Designing a minibinder against a Paracoccaceae head-tail joining protein

How can a small helical protein cover a greasy surface while accommodating the charges around its edge? The site on this head-tail joining protein from Paracoccaceae poses that problem: a largely hydrophobic helix lies near strands and loops that mix nonpolar, acidic and basic side chains. Every structure here is computed, and each effect is judged from a model's assessment of the interface, with no laboratory measurement.

Target sequence: MSVFSAAMDVIFTNPAMAVEAVWTSADEAQSRPVRLIWKRPDEELSFGQAQIVAETAVADIRVLDLASPRQGDRLAIGALLYEVIGDPRRDREGLIWTMDLTPL

Starting binder, 79 residues: EDYAAELAFILRIFDRFDSLASASRRVAFYRNLRDGYRDYYDENPEVMREEAARDFFEALIREAERRLERARRERRRAR

Co-folded model of the target and the binder:
């Protein structure tokens, strides 16, 4: 593992920011665990009362961990299920996918 | 050889997180980040024999510590 890759791994394994999710391709042909940085409005989740966080979210996933995410893919984060809306975007260096998520 | 571009890339990730996250989230993030970088540094002495790699991780640790202390001050001020 390169020195840079190791430094990035420390970020993506940081439990204060990164979470475990299950990615599933839109055609359901592939599914696997990924770690992602989950960017949500504010830290409070409500449960129970049917009205869960219904807002869009943003996820960052390393290109090395997921080579070709596409619109329509799904991410399961705990009990929450999201769909990728629009085309995932890469940073200028091509190292991190950023994608917009809508609750399913 | 050095890791200046790699460090700059990582610092941009930190800066974006700082602009979006509360002081409390930043305290948790940078504490864990500092500890994770320290663990890697201590557990991989063979890697750290290379001066560039050592300098890179030492810079990351220092930066995480600086941002941790800033976030702690901000959290204290927020009442």
């Amino acid at each position: 593992m390169s020195v840079f890759s190791a430094a990035m791994d420390v970020i993506f394994t940081n439990p204060a920011m990164a979470v475990e999710a299950v990615w599933t391709s839109a055609d359901e042909a592939q599914s696997r665990p990924v770690r992602l940085i989950w960017k949500r409005p504010d830290e409070e989740l409500s449960f129970g009362q049917a009205q869960i966080v219904a807002e869009t979210a943003v996820a960052d996933i390393r290109v090395l961990d997921l080579a070709s995410p596409r619109q329509g893919d799904r991410l399961a984060i705990g009990a929450l299920l999201y769909e990728v809306i629009g085309d995932p975007r890469r940073d200028r260096e091509g190292l991190i996918w950023t994608m917009d998520l809508t609750p399913l | 050889e050095d890791y200046a571009a790699e460090l700059a890339f990582i610092l941009r990730i930190f800066d974006r997180f700082d602009s979006l996250a509360s002081a409390s989230r930043r305290v948790a993030f940078y504490r864990n980040l500092r500890d994770g970088y320290r663990d890697y540094y201590d557990e991989n002495p063979e890697v750290m024999r290379e001066e560039a790699a050592r300098d890179f991780f030492e810079a990351l640790i220092r930066e995480a510590e600086r941002r941790l202390e800033r976030a702690r001050r901000e959290r204290r001020r927020a009442r």

Mutations are always in the binder. Each mutant is built from and compared with the reference, meaning the best design so far.

1. A5G/F17L/F57Y comes out ahead in the prediction and becomes the reference. Position 5, in the binder's first helix, has no steady target contact either way. Further along that helix, F17 rests against target M17, whereas L17 only grazes target M17, I37 and K39. In the fourth helix, Y57 keeps the phenylalanine's contacts with target V3 and A7 and adds hydrogen bonds to their backbone. Those bonds are a plausible benefit, but with three simultaneous mutations none can take the credit.

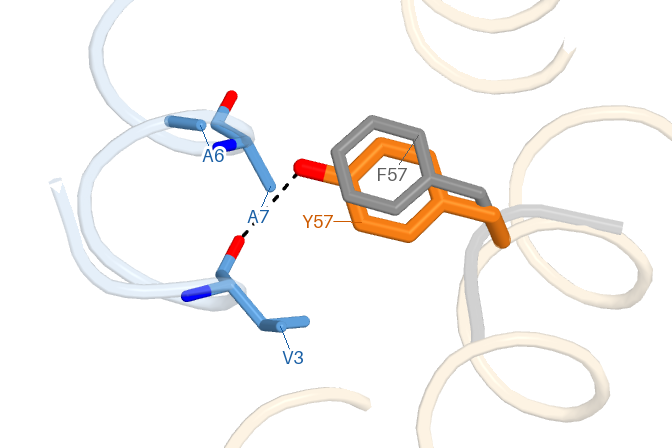
F57Y beside target V3, A6 and A7, with the old side chain gray, the new one orange and target residues blue. Dashes in these pictures mark polar contacts in a single prediction; only those that persist from model to model count as bonds in the text.

2. R25F is far less likely to bind, by the model, and is discarded. In the reference, R25 of the binder's second helix hydrogen-bonds to the backbone of target A16 and lies against target M17. Phenylalanine replaces a flexible, charged side chain with a rigid nonpolar one. The model cannot place this mutant reliably, so there are no new contacts to interpret.

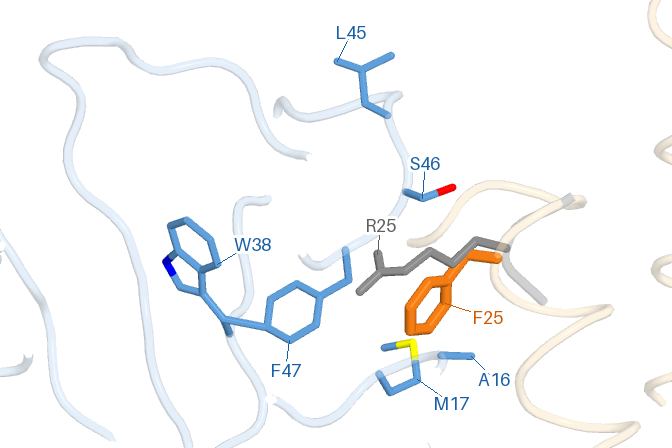
R25F, laid onto the earlier design's pose, near target A16, M17 and W38.

3. With A28W, predicted affinity falls sharply, and the reference stands. Binder A28, also in the second helix, just brushes target A16. Tryptophan may be too large to sit beside this target loop, but that is an inference, since the mutant has no dependable binding arrangement.

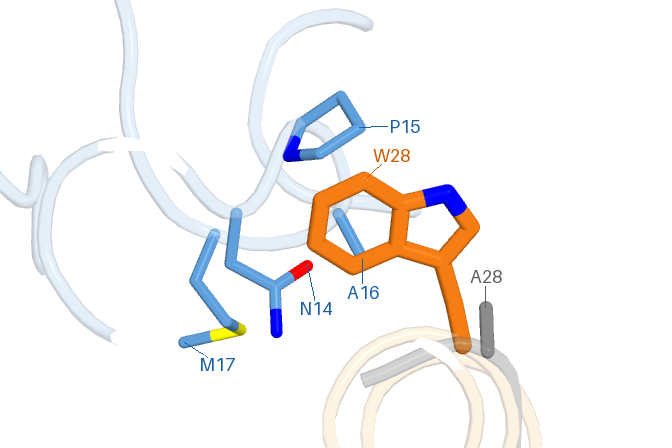
A28W, laid onto the earlier design's pose, beside target N14, P15, A16 and M17.

4. L17F/L20Y/F56R leaves computed binding about level and is not kept. Binder F17 regains its contact with target M17, and Y20, in the first helix, lies against target K39 as the leucine does. In the fourth helix, F56 covers target V3, F4 and A7, while R56 retains only V3. Smaller contacts shift elsewhere. Gains and losses may cancel, so this result does not show that each mutation is neutral.

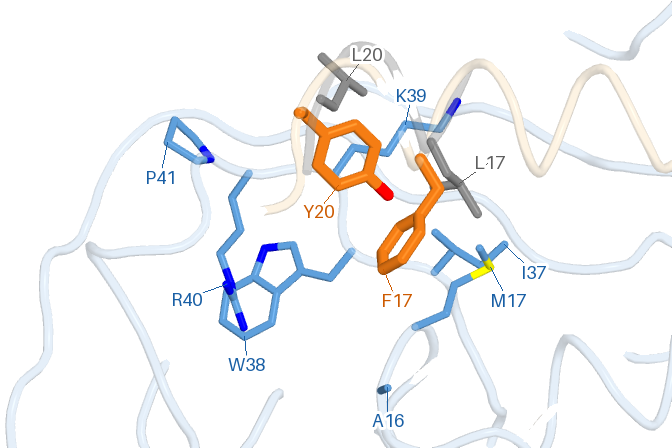
L20Y and L17F near target M17, I37, W38 and K39.

5. The predicted effect of R25Y is strongly negative, so it is dropped. Like the arginine, binder Y25 hydrogen-bonds to the backbone of target A16 and touches M17, and it also leans on A16. Farther away, however, binder R12 loses its salt bridge with target E93, binder F9 leaves target E93 and L95, and binder E6 approaches the like charge of E93. Both aromatic replacements fare badly, suggesting that a ring here disturbs how the whole binder sits, even when the local hydrogen bond survives.

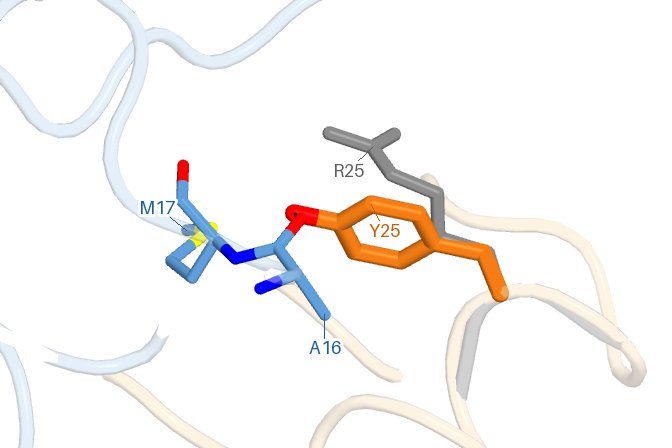
R25Y beside target A16 and M17, with the old binder laid onto the new pose.

6. L60F makes little difference to predicted affinity and is set aside. Binder L60, in the fourth helix, scarcely reaches target A7, and the phenylalanine settles against it. Meanwhile binder Y57 loses its hold on target V3, and binder Y37 moves its backbone hydrogen bond from target A7 to V3. The larger side chain seems to rearrange contacts without a net gain.

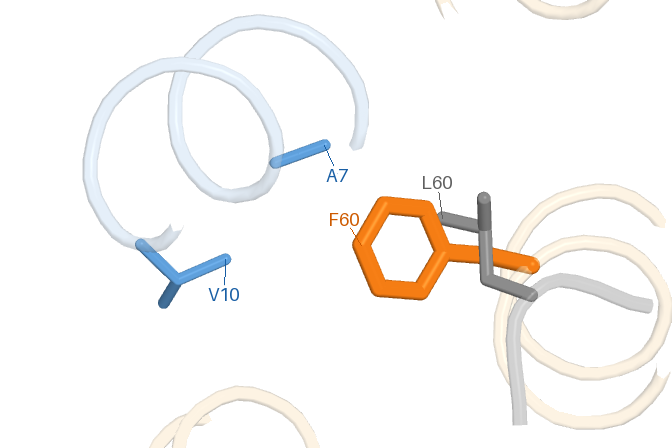
L60F next to target A7 and V10.

7. Computed binding goes down steeply with F9L, leaving the reference in place. Binder F9, in the first helix, nestles among target F4, M8, D91, E93, L95 and I96, spanning the target's helix and the loop and strand nearby. Leucine loses M8 and E93, and binder I13 also slips off target M8. Both side chains are hydrophobic, so the pocket probably needs the size and flat shape of the ring.

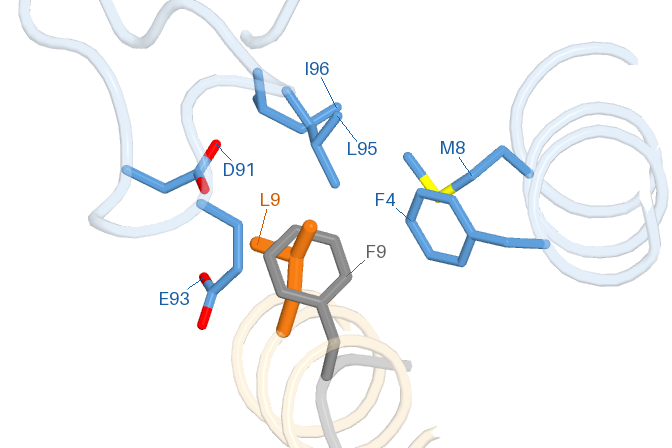
F9L among target F4, M8, D91, E93, L95 and I96.

8. I13F is more likely to bind, by the model, and becomes the new reference. One helical turn from binder F9, the isoleucine touches target M8 and I96. Phenylalanine keeps I96 and, in place of M8, reaches target I11, F12, I37 and D60, although binder I10 loses target I11. The ring appears to fill a mostly nonpolar space between the target's helix and strands that isoleucine cannot span.

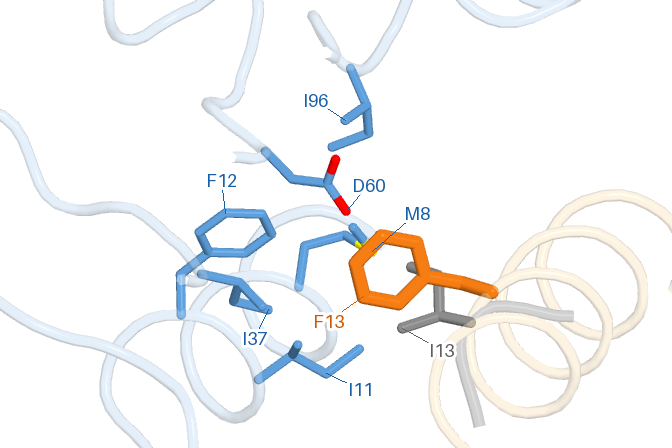
I13F among target M8, I11, F12, I37, D60 and I96.

9. N32H comes out behind in the prediction and is not carried forward. Binder N32, in the second helix, sits against target N14 and hydrogen-bonds to it. Histidine gives up both interactions and touches target P15 instead. Although histidine can form hydrogen bonds, its ring probably cannot reproduce the geometry of the small amide.

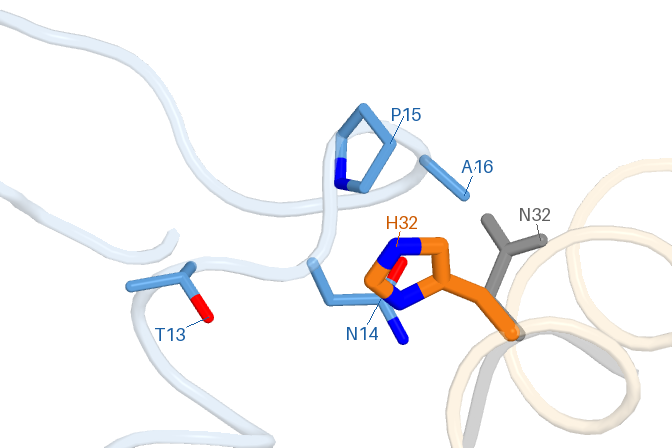
N32H beside target N14 and P15.

10. With Y57I, computed binding is essentially unchanged, and the tyrosine stays. Isoleucine still touches target V3 but loses the contact with A7 and the backbone hydrogen bonds. Binder Y40 and V47 now close on target V3, perhaps compensating. The tyrosine's bonds therefore look dispensable, a reason for caution in attributing the first mutant's gain to them.

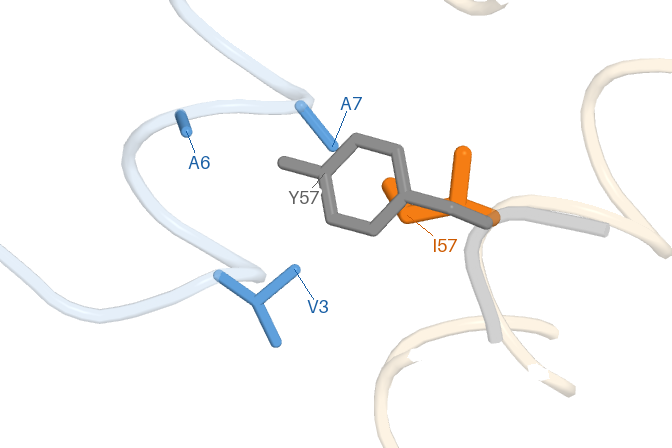
Y57I near target V3, A6 and A7.

11. Predicted affinity falls with R16K/R25K/L33W, which is discarded. In the first helix, binder K16 preserves the arginine's salt bridge with target D60 but crowds the positive target K39. Binder K25 loses the backbone hydrogen bond to target A16 and makes only glancing contacts. In the second helix, W33 keeps the leucine's contacts with target V10 and I11 and hydrogen-bonds to the backbone of A7, while binder N32 loses target N14. Several of these changes could be costly, and this mutant cannot separate them.

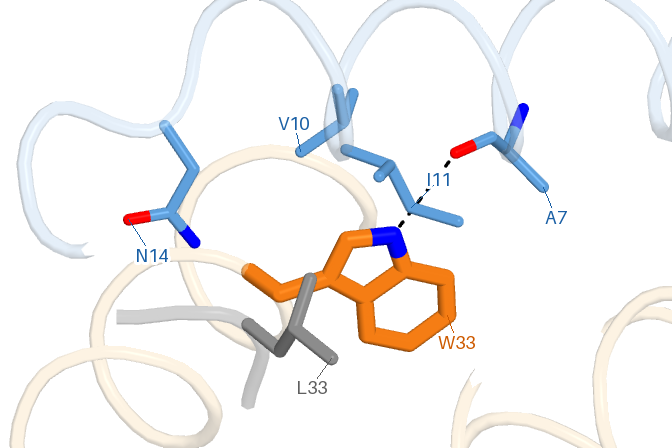
L33W beside target A7, V10, I11 and N14.

12. The predicted effect of L60E is roughly neutral, and the reference is retained. The leucine's faint contact with target A7 disappears, and glutamate finds no steady partner. Binder F13 loses target F12, I37 and I96, while binder I10 and L17 gain target I11 and M17, respectively. Since both an aromatic and an acid are tolerated, position 60 appears peripheral to the interface.

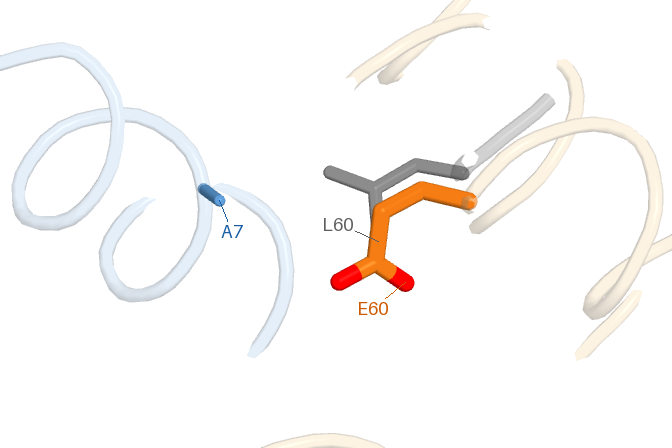
L60E near target A7.

13. R12Q is less likely to bind, by the model, and is left behind. Binder R12, in the first helix, forms a salt bridge with target E93, despite lying near the positive target R92. The shorter, neutral glutamine makes no lasting target contact. The charge pair evidently outweighs the neighboring repulsion in this model.

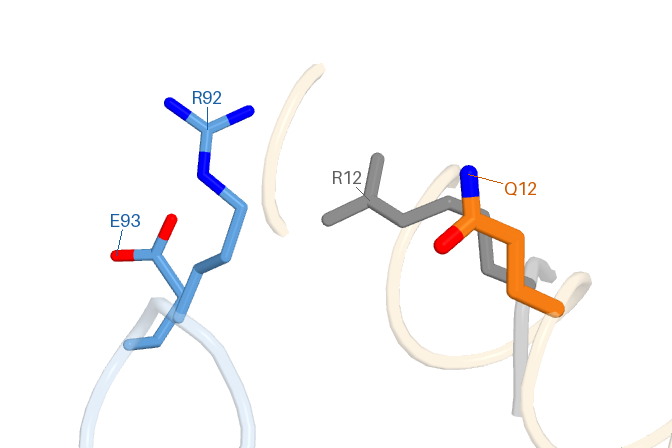
R12Q beside target R92 and E93.

14. E6D/R12S/R25F comes out far behind in the prediction and is dropped. In the reference, binder E6 of the first helix lies against target F4, R12 pairs with target E93, and R25 holds target A16 and M17. The mutant cannot be positioned with confidence. R25F alone has a similarly large effect in mutant 2, so little can be concluded about E6D or R12S.

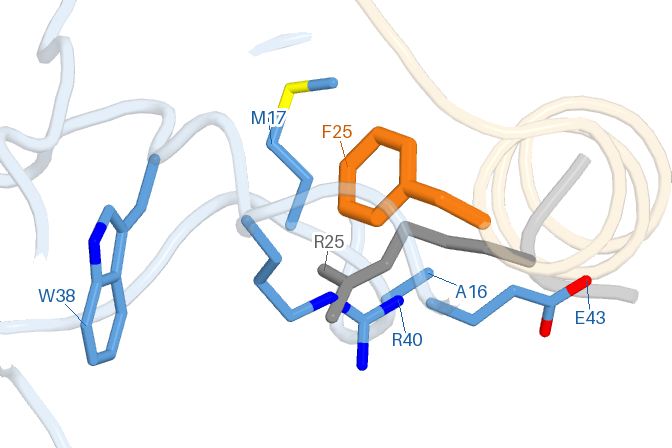
R25F near target A16, M17, R40 and E43.

15. Predicted affinity holds about steady with G36E, and the glycine is kept. Binder G36, in the second helix, only skims target V10. Glutamate lies against that valine, presumably through the nonpolar part of its side chain, but gains no charged partner. There seems to be room here, with little reward for filling it this way.

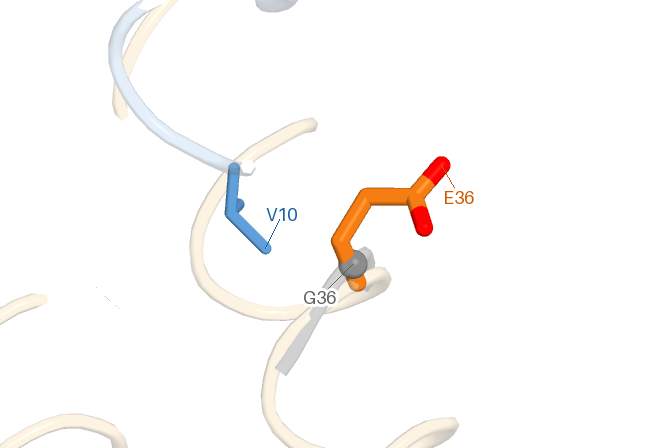
G36E next to target V10.

16. Computed binding goes up with L20Y, which becomes the reference. Binder L20 touches only target K39. Tyrosine spreads across target M17, I37, W38, K39, V58 and D60 and hydrogen-bonds to D60, while binder S22 gains a backbone hydrogen bond to target E43. A ring with a polar tip suits this mixture of greasy and charged groups. In mutant 4, the same tyrosine reaches only K39, with no overall gain. The companion mutations there, or the absence of binder F13, may account for the difference.

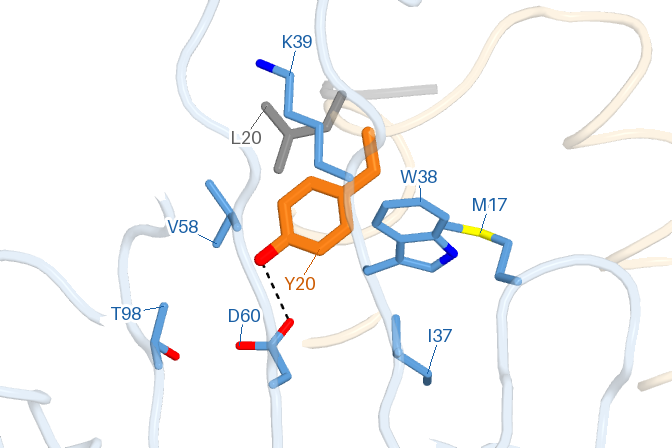
L20Y among target M17, I37, W38, K39, V58 and D60.

The best design overall is mutant 16, carrying A5G/I13F/F17L/L20Y/F57Y. It comes out far ahead of the start in the prediction, with a confidently modelled interface.

Final binder: EDYAGELAFILRFFDRLDSYASASRRVAFYRNLRDGYRDYYDENPEVMREEAARDFYEALIREAERRLERARRERRRAR

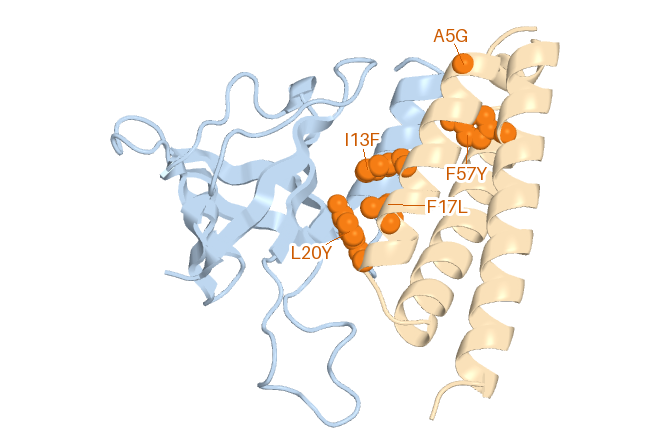
The final complex, with the target pale blue, the binder pale orange and side chains that differ from the start as orange spheres.

The predictions favor a row of aromatic side chains along the binder's first helix: F9 in the pocket around target F4, M8 and L95, F13 between the target's helix and strands, and Y20 across the strands with its hydroxyl at target D60. Binder L33, Y37, F56 and Y57 cover the target helix, although their individual importance is less established.

Around this core, the model favors specific polar partners: binder R12 for target E93, binder N32 for target N14, and binder R25, which in the final design lies along target A16 and M17 and forms a salt bridge with E43. Binder positions 36, 57 and 60 tolerate the replacements tested. The changes to avoid, by these predictions, are shrinking binder F9, removing the charge at 12, replacing the amide at 32 with histidine, and putting large aromatic rings at 25 or 28.